The binder covers a surface of strands and loops on a bacterial Ig-like domain-containing protein from Pseudomonas. Exposed proline, valine and isoleucine side chains form a hydrophobic stretch, flanked by charged residues, and the 65-residue minibinder meets it with three helices.

Target sequence: MSVSIIRVADGGTAIPNPGTTPARSLRIVGESTVADQYIKITDGVGGPVLVISKEPVNGSFSLDVSNLKAMTYHFVASTRGDTHHSAPWVVTVT

Starting binder: SLDDLSEDEAFVLVRYVNEKMIELKGKDDVMYRILQGISKYLEANRGDAWVRVNLRTQKERAAAQ

Predicted starting complex, target first:
């Protein structure tokens, strides 16, 4: 059972891990094999919630984080309670 | 207590916690961890409400853009 982030993008332009962007909104694409659980995107494991999926996920997810500040984010996708979580995708927002 | 919060009260608290943790990151580790504990408690013990509150917060942020 795993959760992963596969791609972080600014409108279709892929942002590497680690990467930088002037964008204030990013799309985070990933996968979860954990059945029927909401996926949250946080800044760091156990960190503040940036976005949560509207429905439970089993398979692919695509979530938009918005209102990003000029700082470095450690995007983590995780299930409820952080029982399963991705490696961080580090993006510095300029 | 946190177990007695209405959904509207939980909404205000969860929104505050998420915003404040971003603000305090790297600046006040003690307060950051206190807020993190509150968020973890609500997620563990008020799960469905916690989800609805986060969805409400992101909907309101999207509308404010």
């Amino acid at each position: 059972m795993s959760v992963s982030i596969i791609r972080v993008a600014d409108g279709g332009t892929a942002i590497p891990n680690p990467g930088t962007t002037p964008a204030r909104s990013l799309r985070i694409v990933g996968e979860s094999t954990v059945a029927d659980q909401y996926i949250k995107i946080t800044d760091g494991v156990g960190g503040p919630v940036l976005v949560i999926s509207k429905e439970p996920v089993n398979g692919s997810f695509s979530l938009d984080v918005s209102n990003l500040k000029a700082m470095t984010y450690h995007f983590v996708a995780s299930t409820r309670g952080d029982t399963h979580h991705s490696a961080p995708w580090v993006v510095t927002v300029t | 207590s946190l177990d007695d919060l209405s959904e509207d009260e939980a909404f205000v608290l969860v929104r505050y916690v998420n915003e404040k943790m971003i603000e305090l990151k790297g600046k006040d580790d003690v307060m950051y961890r206190i807020l993190q504990g509150i968020s973890k408690y609500l997620e563990a013990n008020r799960g469905d409400a916690w989800v609805r509150v986060n969805l409400r917060t992101q909907k309101e942020r999207a509308a404010a853009q």

All structures and binding changes described here are computed predictions, not experimental observations. Each mutant is made from and compared with the reference, the best design so far. Residues belong to the binder unless marked as the target's.

## Mutant 1: N54Q/L55F

In helix 3, N54 rests on target V49, and L55 on target I52 and K54. The pair is predicted to be harmful. Q54 adds contact with target I52, but F55 loses it. The ring may fit less well than leucine, though neither mutation is tested alone.

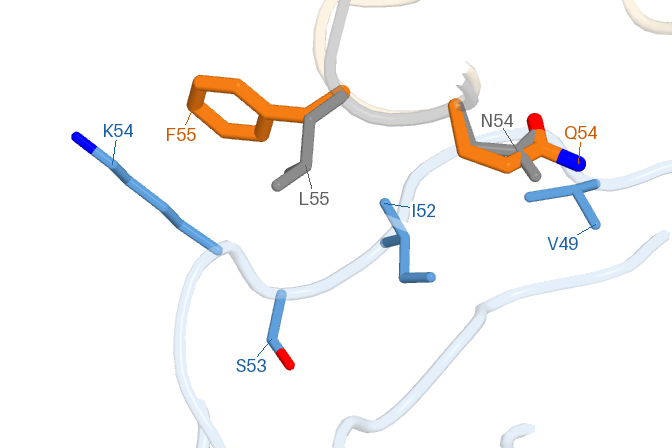
N54Q/L55F beside target V49, I52, S53 and K54, with old side chains gray, new ones orange and target residues blue. In every panel, a dashed line is a polar contact in that particular model; the text goes by what most predictions agree on, which may be fewer bonds.

## Mutant 2: E43D/Q58I

E43 in helix 2 forms a salt bridge with target K40. Q58 in helix 3 touches target V51 and I52, hydrogen bonding to the latter's backbone. The result is a large predicted loss. D43 keeps the bridge, but I58 touches only target V51. Isoleucine's side chain cannot hydrogen bond, which may explain part of the cost.

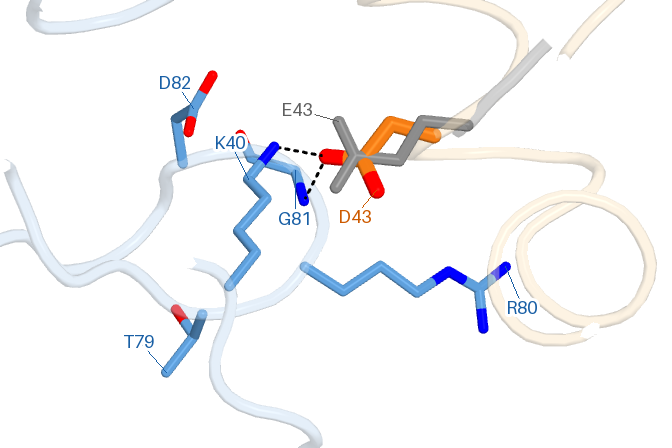
E43D beside target K40 and T79 to D82.

## Mutant 3: L42I/G47H

L42 in helix 2 has no lasting target contact, and G47 in helix 3 grazes target R80. This mutant is superior by the score and becomes the reference. I42 stays off the interface, while H47 lies against target R80. That added packing is a plausible reason, although I42 could contribute within the binder.

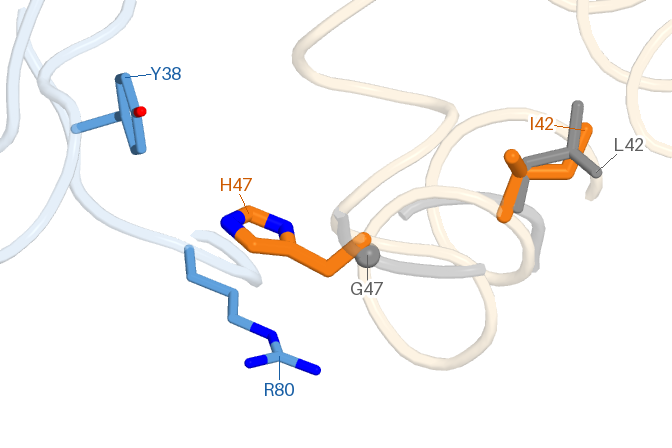
L42I/G47H with target Y38 and R80.

## Mutant 4: Y32E/E43D

Y32 in helix 2 brushes target D43, G47 and P48, while E43 pairs with target K40. The mutations are predicted to destabilize the complex greatly. No reliable pose emerges, so new contacts cannot be read. Glutamate near target D43 might be repelled, and the shorter aspartate might strain the salt bridge.

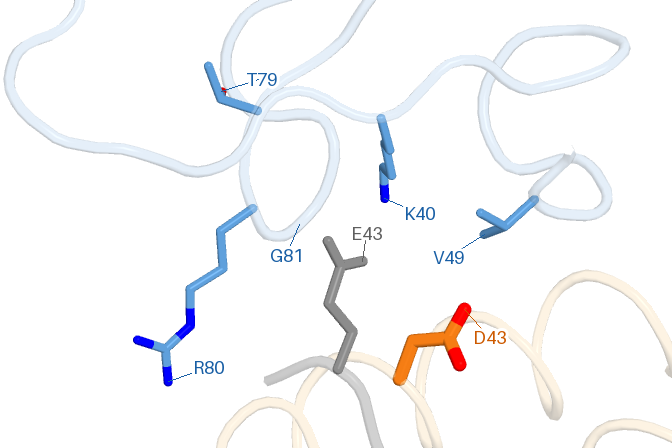
E43D, laid onto the reference pose, near target K40, R80 and G81.

## Mutant 5: N18L/Y32N

N18 in helix 1 touches target V49 and hydrogen bonds to its backbone; Y32 sits at the interface's edge. This mutant is far inferior by the score, and its placement is uncertain. Both Y32 replacements accompany such uncertainty, suggesting that the ring matters, but each comes with another mutation.

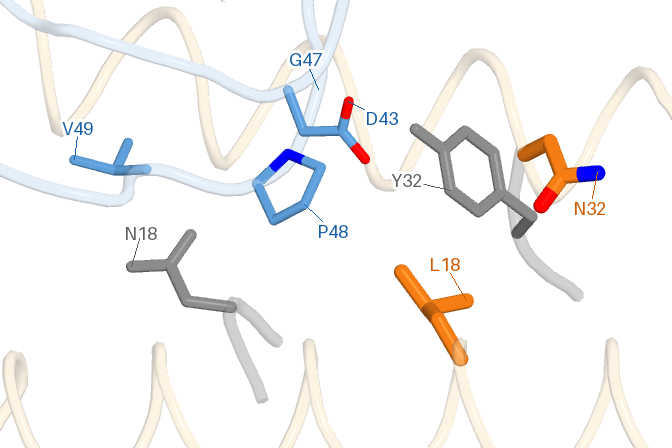
N18L/Y32N, laid onto the reference pose, near target D43 and G47 to V49.

## Mutant 6: N18Q/E43M

N18 bonds to the backbone of target V49, and E43 to target K40 and the backbone of target G81. The predicted loss is large. Q18 and M43 still touch those residues, but the polar bonds disappear. Packing alone apparently cannot replace them.

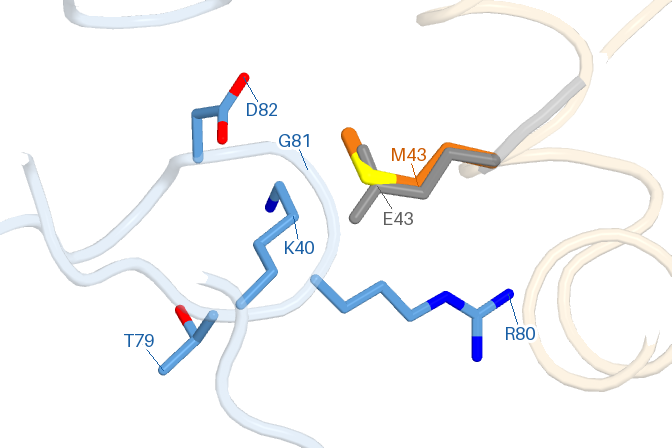
E43M beside target K40 and T79 to D82.

## Mutant 7: M21R/K40T

M21 in helix 1 covers target G47 and P48, while the binder's K40, in helix 2, skims target G46 and D82. The change is predicted to be very harmful. R21 keeps the packing and bonds to the backbone of target G46, T40 makes no stable contact, and K25 loses target M71 and T72. Accommodating arginine may disturb neighboring contacts.

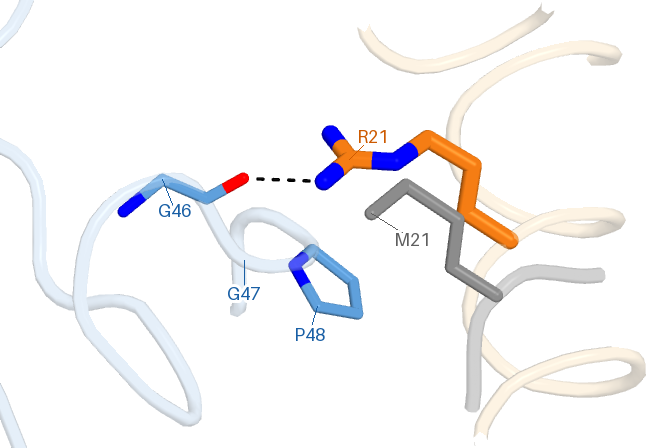
M21R beside target G46, G47 and P48.

## Mutant 8: M21Y/I22V

These helix 1 neighbors share target P48, with M21 also touching target G47 and I22 target M71. The mutant is inferior by the score. Y21 hydrogen bonds to target D43 but leaves target G47, and V22 loses target P48. The new bond probably fails to repay the altered packing.

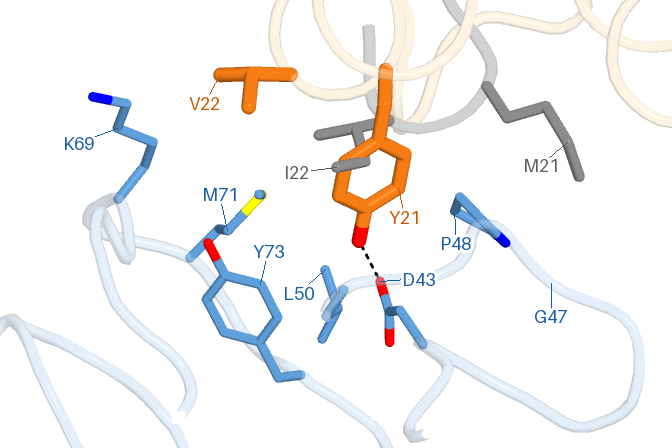
M21Y/I22V with target D43, G47, P48, K69 and M71.

## Mutant 9: H47G/Q58N

H47 leans on target R80, and Q58 on target V51 and I52. The pair is predicted to be harmless but no improvement, so the reference stays. G47 nearly loses contact. N58 retains the backbone bond to target I52, and R61 gains one to target S66. A loss and a gain may be canceling.

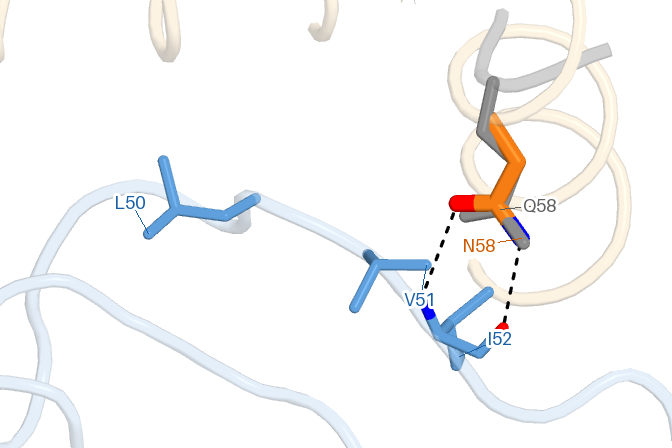
Q58N beside target L50, V51 and I52.

## Mutant 10: E43Q/R61V

E43 engages target K40, R80 and G81, while R61 in helix 3 only grazes target L50 and N67. A large predicted loss follows. V61 touches target N67, and Q43 is left with just a hydrogen bond to target K40. Glutamine is close to glutamate in size, so the missing charge is a likely cause, though R61V may contribute.

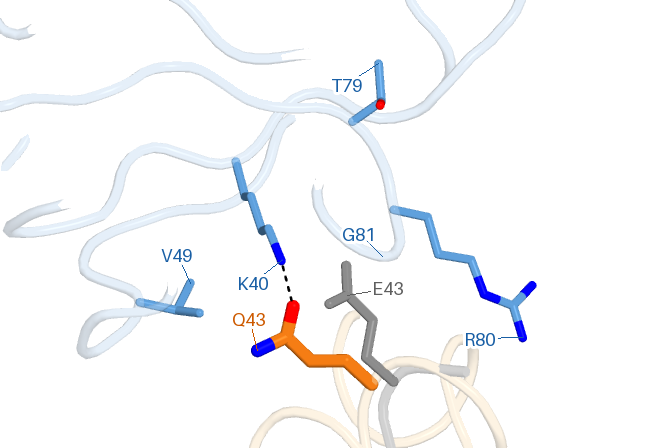
E43Q near target K40, R80 and G81.

## Mutant 11: T57V/Q58N

T57 in helix 3 makes no persistent target contact, and Q58 bonds to the backbone of target I52. The mutations are predicted to stabilize the complex, and both join the reference. V57 remains off the interface, N58 keeps the bond, and R61 gains backbone bonds to target S66 and N67. As in mutant 9, the shorter asparagine may make room for R61; valine might also help the helix.

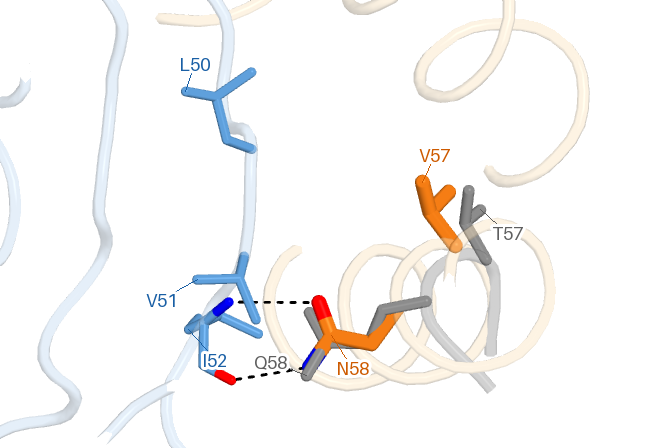
T57V/Q58N beside target L50, V51 and I52.

## Mutant 12: H47G/L55A

H47 contacts target R80, and L55 lies over target I52 and K54. Trimming both is predicted to be harmful. G47 bonds to target R80 through its backbone, but A55 scarcely reaches target I52. Lost side-chain packing at either site could be responsible.

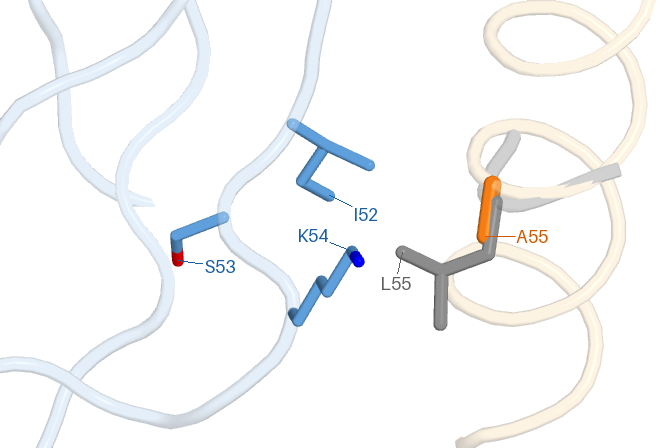
L55A beside target I52, S53 and K54.

## Mutant 13: Q36N/A62K

Q36 in helix 2 bonds to the backbone of target G46, and A62 in helix 3 brushes target S66. The mutant is about level by the score and is not kept. N36 preserves the bond and K62 stays peripheral, which probably explains the tolerance.

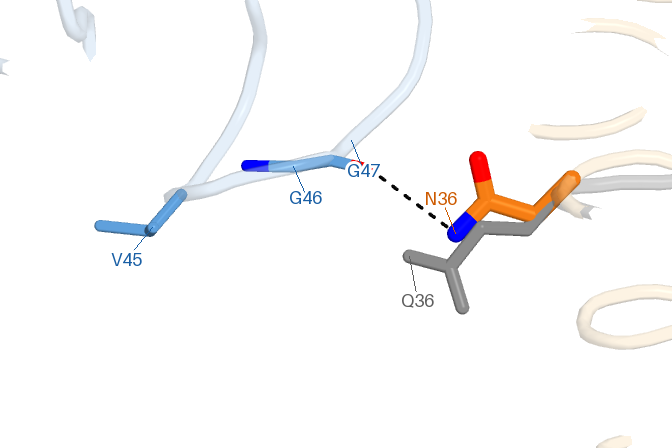
Q36N beside target V45, G46 and G47.

## Mutant 14: A44E/N58Q

A44 in helix 2 bonds through its backbone to target R80, while N58 contacts target V51 and I52. The pair is predicted to be neutral, leaving the reference unchanged. E44 keeps the backbone bond. Q58 regains packing against target I52, while R61 loses its bonds to the target backbone. This supports a link between positions 58 and 61, with the exchanged contacts perhaps balancing.

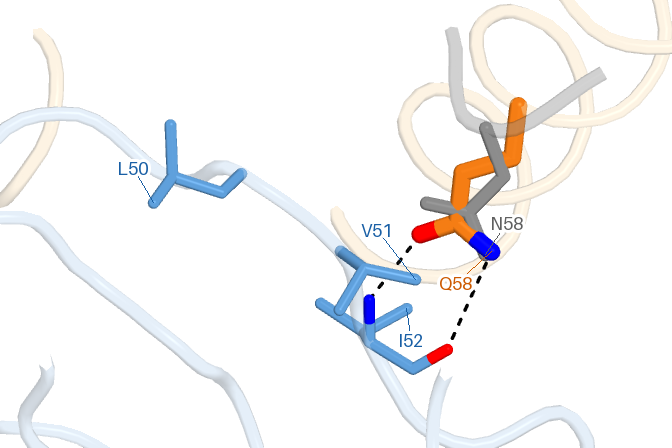
N58Q beside target L50, V51 and I52.

## Mutant 15: N18R/Q65G

N18 now simply touches target V49, and the terminal Q65 contacts target R24, S66 and N67. There is no clear predicted gain or loss, and neither mutation is retained. R18 bonds to the backbone of target V49 and L50, possibly offsetting the contacts that G65 gives up.

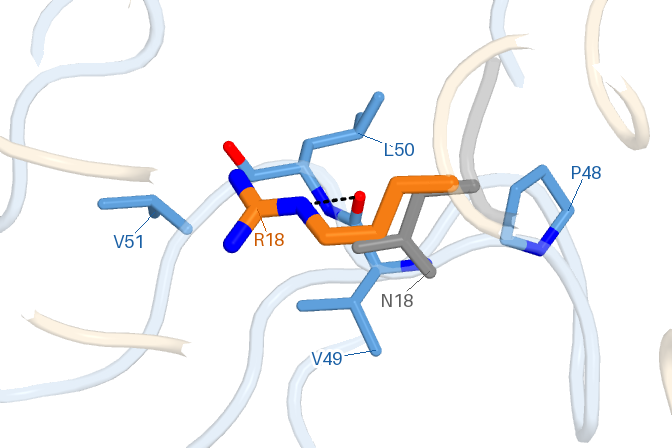
N18R beside target P48 to V51.

## Mutant 16: N18K/K25Y

N18 rests on target V49. K25, in the loop after helix 1, forms a salt bridge with target D43 and bonds to the backbone of target T72. The mutations are predicted to destabilize the complex severely. Neither new residue holds a contact, and M21 and I22 lose packing too. The lysine at 25 may have anchored this whole edge.

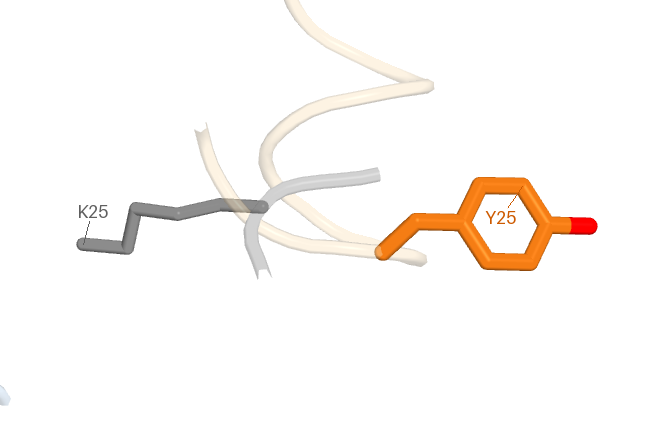
K25Y, with the reference binder laid onto the new pose and no target residue near enough to draw.

## The final design

The best design is mutant 11, which carries L42I/G47H/T57V/Q58N. It is far superior to the start by the score, and its interface is predicted with confidence.

Final sequence: SLDDLSEDEAFVLVRYVNEKMIELKGKDDVMYRILQGISKYIEANRHDAWVRVNLRVNKERAAAQ

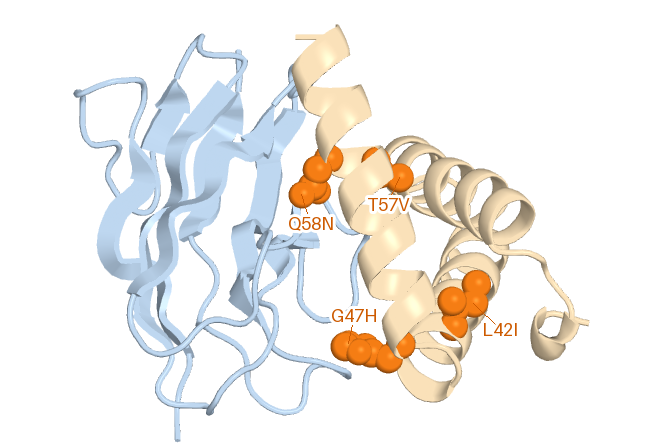
The final complex, with the target pale blue, the binder pale orange and the side chains of L42I/G47H/T57V/Q58N as orange spheres.

The predictions favor a hydrophobic center held between charged anchors, although paired mutations make each position's role an inference. M21 and I22 cover target P48, while W50, V51 and L55 surround target I52. On the flanks, position 43 suits a glutamate facing target K40, and position 25 a lysine facing target D43. Histidine at 47 adds packing against target R80. An amide at 58 bonds to the target backbone, and asparagine there appears to let R61 do likewise.

The same predictions argue against neutralizing or shortening E43, replacing K25 or Y32, putting arginine or tyrosine at 21, or exchanging L55 for alanine or a ring. Positions 36, 44 and 62 look more forgiving, provided the existing backbone bonds survive.